# Editing a nanobody against a HypC-family chaperone

A cysteine sits just behind the opening methionine of the target, a bacterial HypC/HybG/HupF family hydrogenase formation chaperone. The site ran from that N-terminal loop across histidine-bearing strands to a glutamate-rich helix.

Target sequence: MCLAVPYRIISKDKNKAIADVFGVKKEIDIRIIEDVKIDEYVLVHAGFAIQRVSQEEAKETLELLTELCENVE

Starting nanobody: QVQLVESGGGVVQPGRSLRLSCAASGSIDSILDMGWYRQAPGKQRELVASIFVIIDEENYADSVKGRFTISRDNSKNTMYLQMNSLKPEDTAVYYCYAEQLRTLSRYIYMFIQYWGQGTQVTVSS

Co-folded model of the target and the binder:
């Protein structure tokens, strides 16, 4: 069981994009979601963007991740 | 919740074939992946074959390419692994798995994995 982490799209080219979470960047495939834009947030699975999430949804999830990291420390 | 039940394992001679089945039941909407892992004694569990359901993309471990074929029958909610040209190195417990995206709360999602009980495949002279 893993929290689905939203990645922010920072650049794109055709069906590929660079996505970021907390400074960690990865290349993903965006062909599943129509017209993903820069600064949108997506859930990523198997190297694909699978679902768009709103800015509000992303904020809630990222705040939860920050809280979990503080508890581990 | 999702339940997975494997069947079709057994003992066979090298070069023979087996077909594994995995029946899925429960809340099977929004499954992202289904597939097969295997684990030989003293080794780590390894991916054998999978299908990314959204785009029907199949993936195979290099050691089984050309010999194993994954497939699905959506009307029966059943996945299969056709294993041809079996080798002693294929001896393992084979596990069906599925991964699902589920809502934890209004704004938060989780990836949840489900595993079957495993079925033994033994390839021996």
């Amino acid at each position: 069981m893993c929290l689905a982490v939203p990645y922010r799209i920072i650049s794109k080219d055709k069906n590929k994009a660079i996505a970021d979470v907390f400074g960690v960047k990865k290349e993903i495939d965006i062909r599943i979601i129509e017209d993903v834009k820069i600064d949108e947030y997506v859930l990523v699975h198997a190297g694909f963007a699978i679902q768009r999430v709103s800015q509000e949804e992303a904020k809630e999830t990222l705040e939860l991740l920050t809280e979990l990291c503080e508890n581990v420390e | 919740q999702v339940q997975l039940v494997e069947s079709g394992g057994g003992v066979v001679q090298p070069g023979r074939s087996l077909r594994l089945s995995c029946a899925a039941s429960g809340s099977i909407d929004s499954i992202l992946d289904m597939g097969w892992y295997r684990q030989a004694p003293g080794k780590q569990r390894e991916l054998v074959a999978s299908i990314f359901v959204i785009i029907d993309e199949e993936n195979y471990a290099d050691s089984v390419k050309g010999r194993f074929t994954i497939s699905r029958d959506n009307s029966k909610n059943t996945m299969y692994l056709q294993m041809n040209s079996l080798k002693p190195e294929d001896t393992a417990v084979y596990y069906c798995y599925a991964e699902q995206l589920r809502t934890l709360s209004r704004y938060i999602y989780m990836f949840i994995q489900y595993w079957g009980q495993g079925t033994q495949v033994t390839v021996s002279s």

Every structure and binding outcome here came from computation, not experiment. Numbering is sequential along each chain. Edited residues belong to the binder, and the partners they touch belong to the target. Edits were kept only when they beat the best design so far, initially the starting nanobody.

## Design 1: I54A + E99D + R106Y + M110A

In CDR2, Ile54 lay against the target's Ile32 and Ile50. In CDR3, Glu99 touched His45, Arg106 grazed Glu57, and Met110 covered Met1, Cys2 and Leu3. With these edits, the target was predicted to be held about equally tightly. Ala54 retained only Ile32 and Ala110 only Met1, suggesting that the lost packing was dispensable or offset elsewhere.

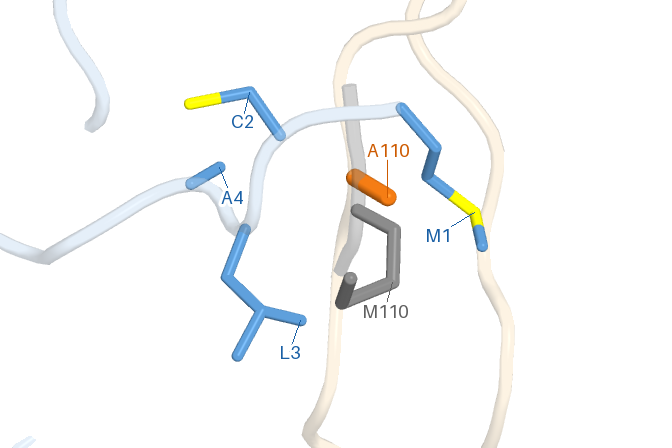
M110A beside target Met1 to Ala4, with the old side chain gray, the new one orange and target residues blue. Throughout, dashed lines are the polar contacts of just the one model drawn; the text follows the consensus of the predictions, so the two can differ.

## Design 2: L101W + Y107H + Y109N + I112M

Within CDR3, Leu101 touched the target's Leu43, Tyr107 its Glu57 and Glu60, and Ile112 its Met1. Tyr109 paired backbones with Ala4, rested on Leu43 and hydrogen-bonded to Gln51. Predicted binding heavily favored the best design so far. No reliable pose emerged, leaving the cause unresolved.

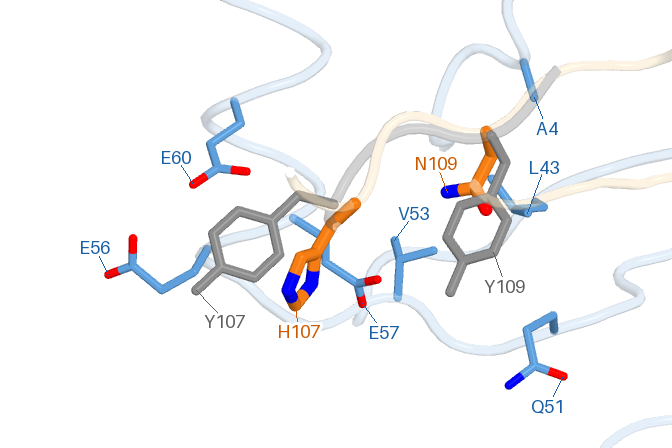
Y109N and Y107H with target Leu43, Gln51, Glu57 and Glu60.

## Design 3: L101V + Y107K + Y109A

Leu101 and Tyr109 shared the target's Leu43, while Tyr107 lay along its helix. These edits produced looser modelled binding. Ala109 kept the backbone pairing but lost Leu43 and Gln51, Val101 only skimmed the strands, and Lys107 lost Glu60. Backbone pairing probably needed side-chain support.

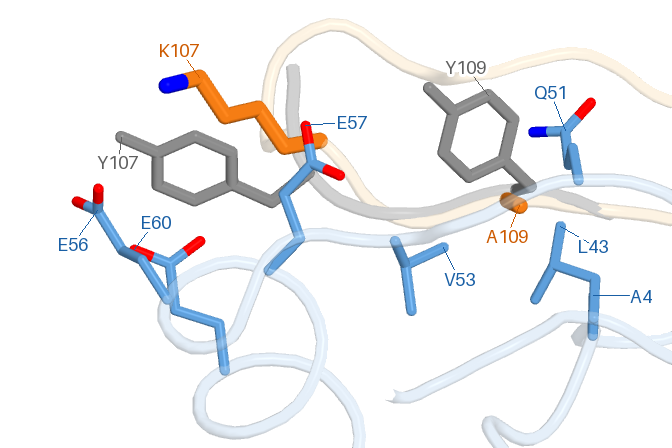
Y109A and Y107K with target Ala4, Leu43, Gln51 and Glu57.

## Design 4: L32G + F52M + Y107V + Y109S

Leu32 in CDR1 touched the target's His45 and Ile50, Phe52 in CDR2 touched Ile32 and Phe48, and the tyrosines bridged helix and strands. The target was expected to be held far more weakly. The binder found no dependable placement, perhaps because so much nonpolar surface vanished together.

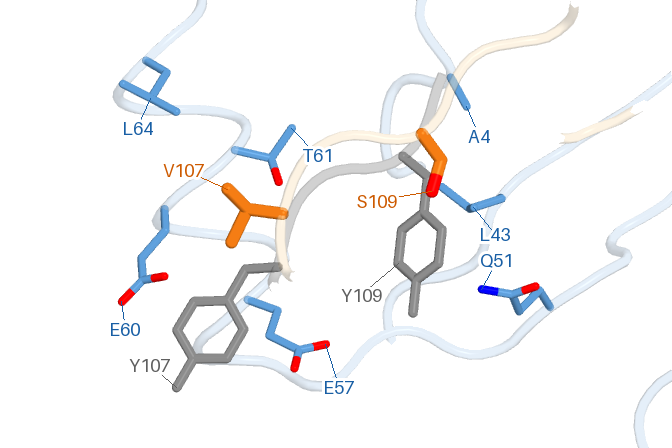
Y109S and Y107V with target Leu43, Gln51, Glu57 and Glu60.

## Design 5: E99Q + Y107R + F111M

Glu99 touched the target's His45 and Tyr107 its glutamates. Phe111 paired backbones with Cys2 and nestled among Ala4, His45 and Ile50. The predicted advantage went to the best design so far. Arg107 formed salt bridges with Glu56 and Glu60, but Met111 lost Ala4 and Ile50, and Gln99 hardly reached His45. Exposed charge pairs apparently could not repay that packing.

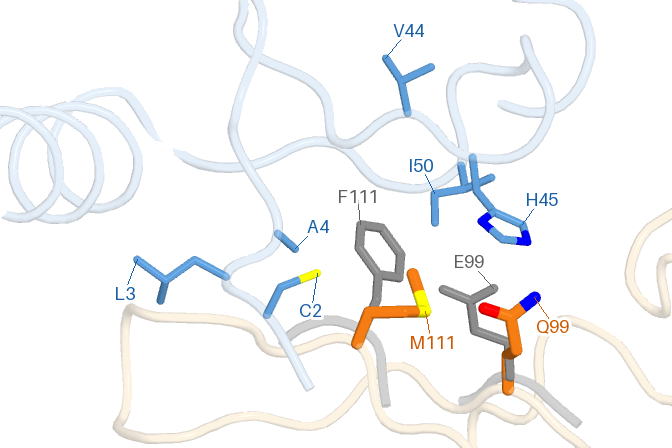
F111M and E99Q with target Cys2, Ala4, His45 and Ile50.

## Design 6: D33L + E57Y + L101Y

Asp33 in CDR1 hydrogen-bonded to the target's His45, the binder's own Glu57 in CDR2 brushed Phe48, and Leu101 touched Leu43. The edits gave much looser predicted binding, with no trustworthy pose. Leucine cannot reproduce the aspartate's hydrogen bond, though any of these edits could have contributed.

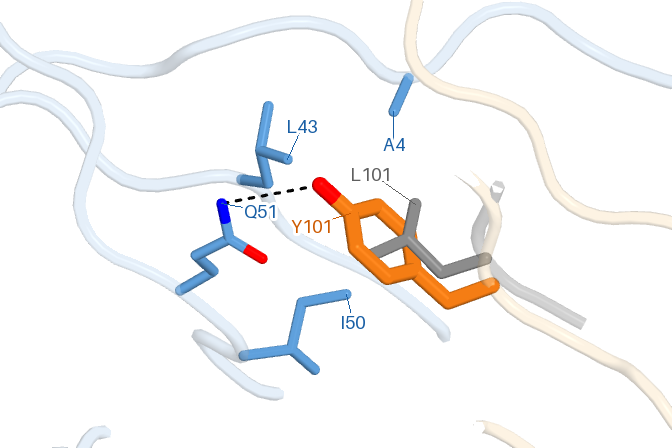
L101Y with target Ala4, Leu43, Ile50 and Gln51.

## Design 7: F52M + E99D + M110A

Phe52 touched the target's Ile32 and Phe48, Glu99 its His45, and Met110 its N-terminus. The target was predicted to be held about as tightly as before. Met52 kept only Phe48 and Ala110 only Met1, while new hydrogen bonds, Asp99 to His45 and binder Tyr107 to Glu56, may have compensated.

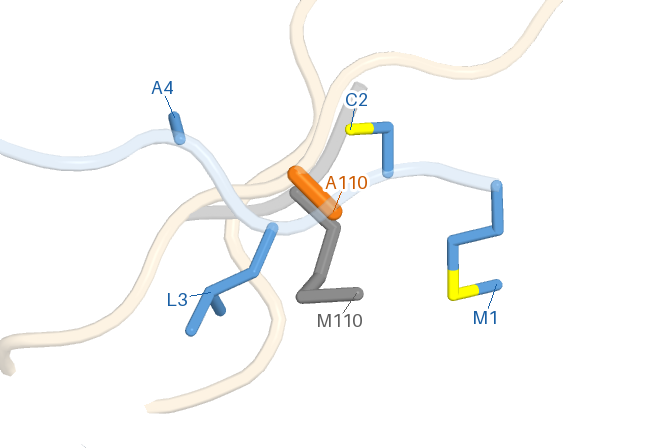
M110A with target Met1, Cys2, Leu3 and Ala4.

## Design 8: T103R + R106Y + Y107P + I112V

Thr103 had no steady partner, Arg106 grazed the target's Glu57, Tyr107 covered Glu57 and Glu60, and Ile112 touched Met1. The predicted advantage went to the variant, which became the best design so far.

Arg103 formed a salt bridge with Glu57. Tyr106 lay across Glu57 and Glu60, hydrogen-bonding to the latter. Pro107 also reached Leu64, and its backbone hydrogen-bonded to Thr61. A broader grip on the helix likely helped, although no edit was isolated.

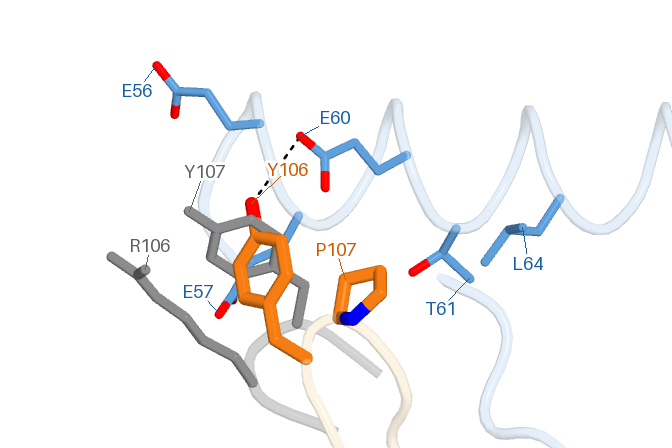
Y107P and R106Y with target Glu57, Glu60, Thr61 and Leu64.

## Design 9: D33E + Y106D + F111Y

Asp33 bonded to the target's His45, Tyr106 covered Glu57 and Glu60, and Phe111 sat among Ala4, His45 and Ile50. These edits produced far looser computed binding. Asp106 put negative charge near Glu57, a likely repulsion. Glu33 kept the hydrogen bond but not the packing, and Tyr111 bonded to Val44's backbone while losing Ile50.

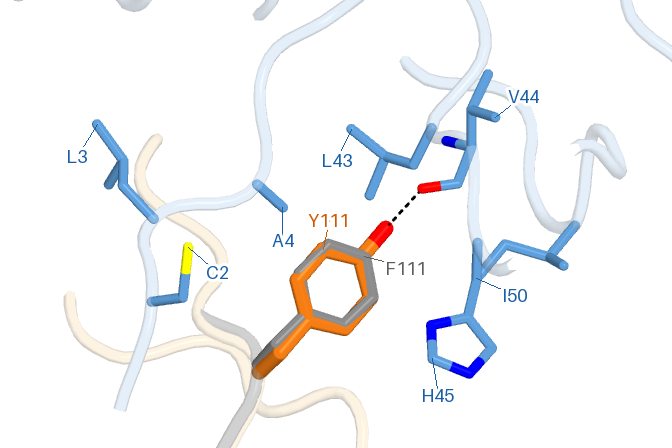
F111Y with target Ala4, Val44, His45 and Ile50.

## Design 10: F52V + I55L + Y106L + Y109Q

Phe52 now touched the target's Ile32, His45, Ala46 and Phe48, with Ile55 alongside. Tyr106 lay on the helix, and Tyr109 on Leu43 and Val53. The target was expected to be held more weakly. Leu55 kept Ile32 and Phe48, but Val52 lost steady contact and Leu106 scarcely met Glu57. Gln109 preserved its hydrogen bonds without the packing, suggesting that the ring mattered too.

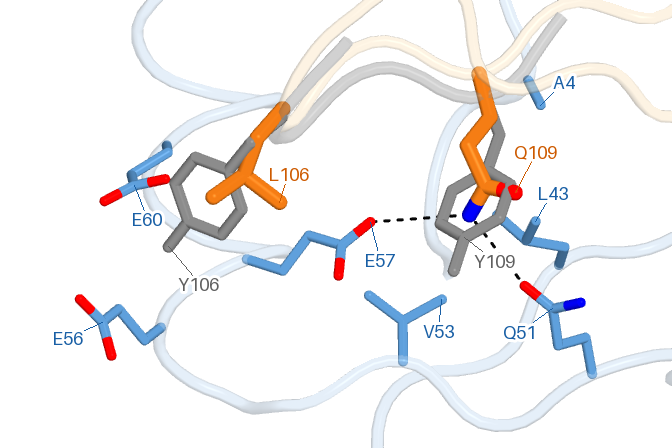
Y109Q and Y106L with target Leu43, Gln51, Val53 and Glu57.

## Design 11: F52Y + I55V + R103F + Y106S

Phe52 and Ile55 shared the target's Ile32 and Phe48, while Arg103 and Tyr106 held Glu57. Predicted binding favored the best design so far. Tyr52 hydrogen-bonded to His45, as did binder Glu99, while binder Asp33 let go. Val55 kept its partners. Phe103 lost the salt bridge and Ser106 only brushed the helix, probably the larger cost.

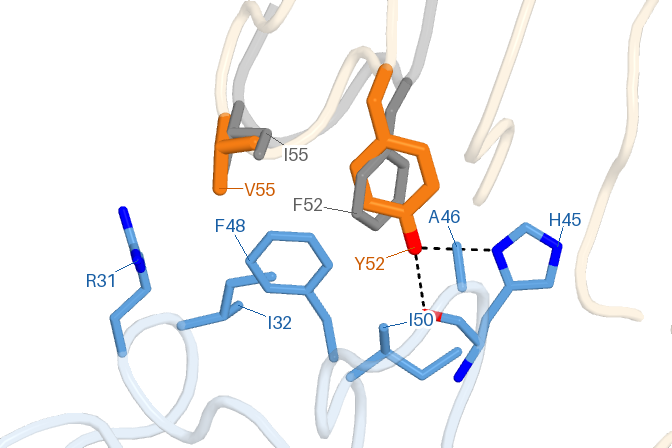
F52Y and I55V with target Ile32, His45, Ala46 and Phe48.

## Design 12: R103K + P107L + Q113S

Arg103 paired with the target's Glu57, Pro107 extended along the helix to Leu64, and Gln113 had no steady partner. The edits gave looser predicted binding. Lys103 made no salt bridge despite its charge, Leu107 missed Leu64, and binder Tyr106 stopped packing against Glu60. The hold on the helix seemed to have slackened.

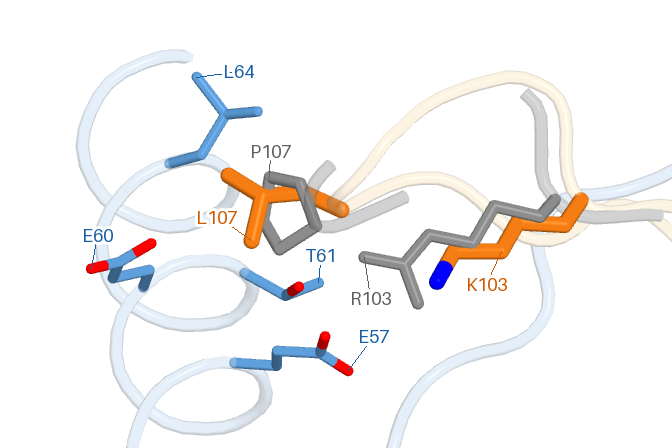
P107L and R103K with target Glu57, Glu60, Thr61 and Leu64.

## Design 13: F52Y + P107Y + I108L + Q113K

Phe52 lay by the target's His45, Pro107 along its helix, and Ile108 against Leu3 and Leu64, while Gln113 was free. The target was predicted to be held about equally tightly. Tyr52 again bonded to His45 at Asp33's expense. Tyr107 and Leu108 together covered Thr61 and Leu64, so contacts appeared to be traded evenly.

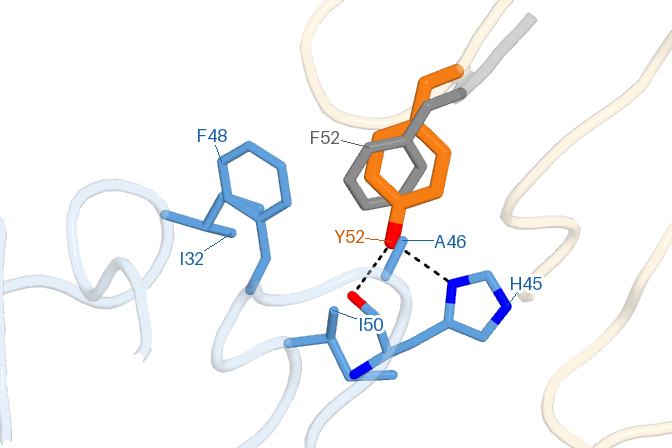
F52Y with target Ile32, His45, Ala46 and Phe48.

## Design 14: I54A + Y106W + M110A

Ile54 touched the target's Ile32 and Ile50, Tyr106 its Glu57 and Glu60, and Met110 its N-terminus. The modelled advantage went to the variant, making it the best design so far.

Trp106 gave up the hydrogen bond but spread across Glu56, Glu57 and Glu60, and binder Leu101 gained Gln51. The alanines shed contacts, as in design 1. The broad indole resting on the glutamates' carbon chains may have helped, but it was never tested alone.

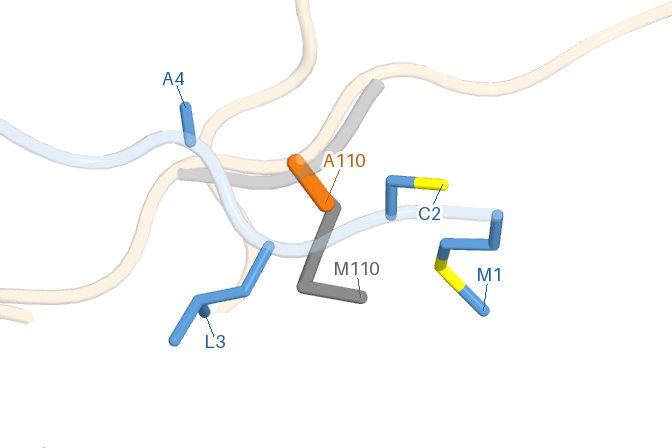
M110A with target Met1, Cys2, Leu3 and Ala4.

## Design 15: F52Y + L101Y + Y109F + F111L

Phe52 touched the target's His45, Leu101 its Leu43 and Gln51, and Phe111 its Ala4, His45 and Ile50. Tyr109 bonded to Gln51. These edits produced looser predicted binding. Phe109 lacked the hydroxyl for Gln51, and Leu111 lost Ala4 and Ile50. Tyr101 reached both of those residues and Tyr52 bonded to His45, apparently without making up the loss.

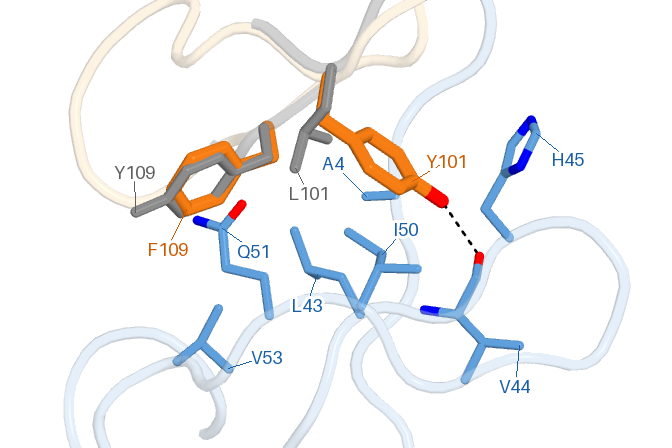
Y109F and L101Y with target Ala4, Leu43, Ile50 and Gln51.

## Design 16: F52I + W106Y + I108L

Phe52 touched the target's Ile32, His45 and Phe48, Trp106 covered the glutamates, and Ile108 skimmed Leu3, Thr61 and Leu64. The target was expected to be held about as tightly, so the edits were not kept. Ile52 retained only Phe48, but Tyr106 regained the Glu60 hydrogen bond and Leu108 settled against Thr61 and Leu64, plausibly balancing the losses.

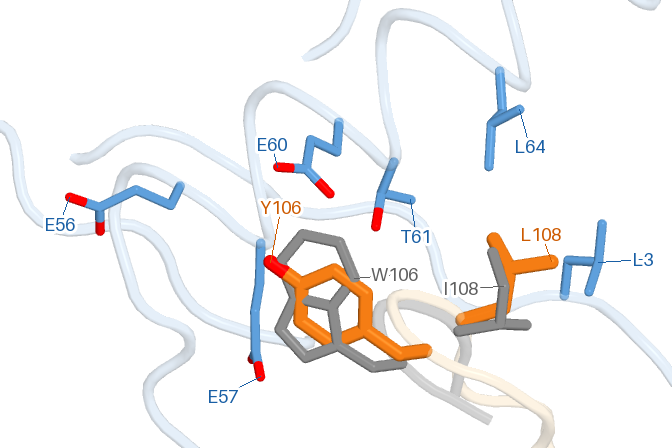
W106Y and I108L with target Glu56, Glu60, Thr61 and Leu64.

## The resulting nanobody

Design 14 was the overall best, carrying I54A + T103R + R106W + Y107P + M110A + I112V. Its predicted binding was far better than the start's, with moderate confidence in the interface.

Final sequence: QVQLVESGGGVVQPGRSLRLSCAASGSIDSILDMGWYRQAPGKQRELVASIFVAIDEENYADSVKGRFTISRDNSKNTMYLQMNSLKPEDTAVYYCYAEQLRRLSWPIYAFVQYWGQGTQVTVSS

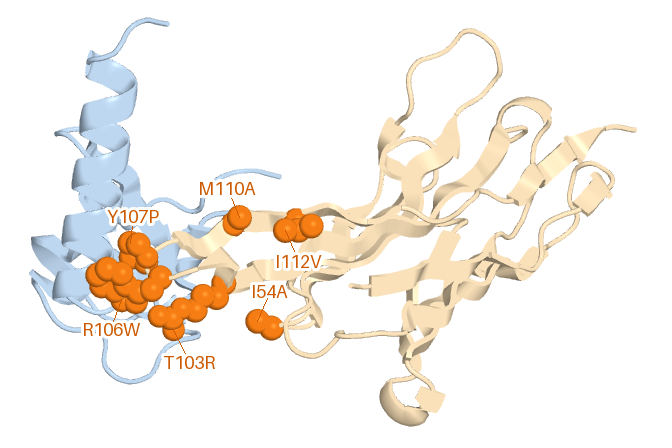
The final complex, target pale blue and binder pale orange, with side chains that differ from the start as orange spheres.

## What this target wants from a binder

Because edits came in groups, these preferences are inferences. The predictions favored a CDR3 whose backbone paired with the target's Cys2 and Ala4, supported by Phe111 against Ala4, His45 and Ile50, and by Tyr109, with its ring on Leu43 and Val53 and its hydroxyl at Gln51. They also favored keeping Leu101 on Leu43 and Asp33 at His45. Every design that replaced one of these binder residues fared worse.

Along the target's acidic helix, the predictions favored arginine at binder position 103, tryptophan or tyrosine at 106, and proline or tyrosine at 107. Nonpolar CDR2 residues suited the target's Ile32 and Phe48, with some freedom at position 52, while 54 and 110 tolerated alanine. They disfavored an acidic or small side chain at 106, and new polar contacts bought at the cost of central packing.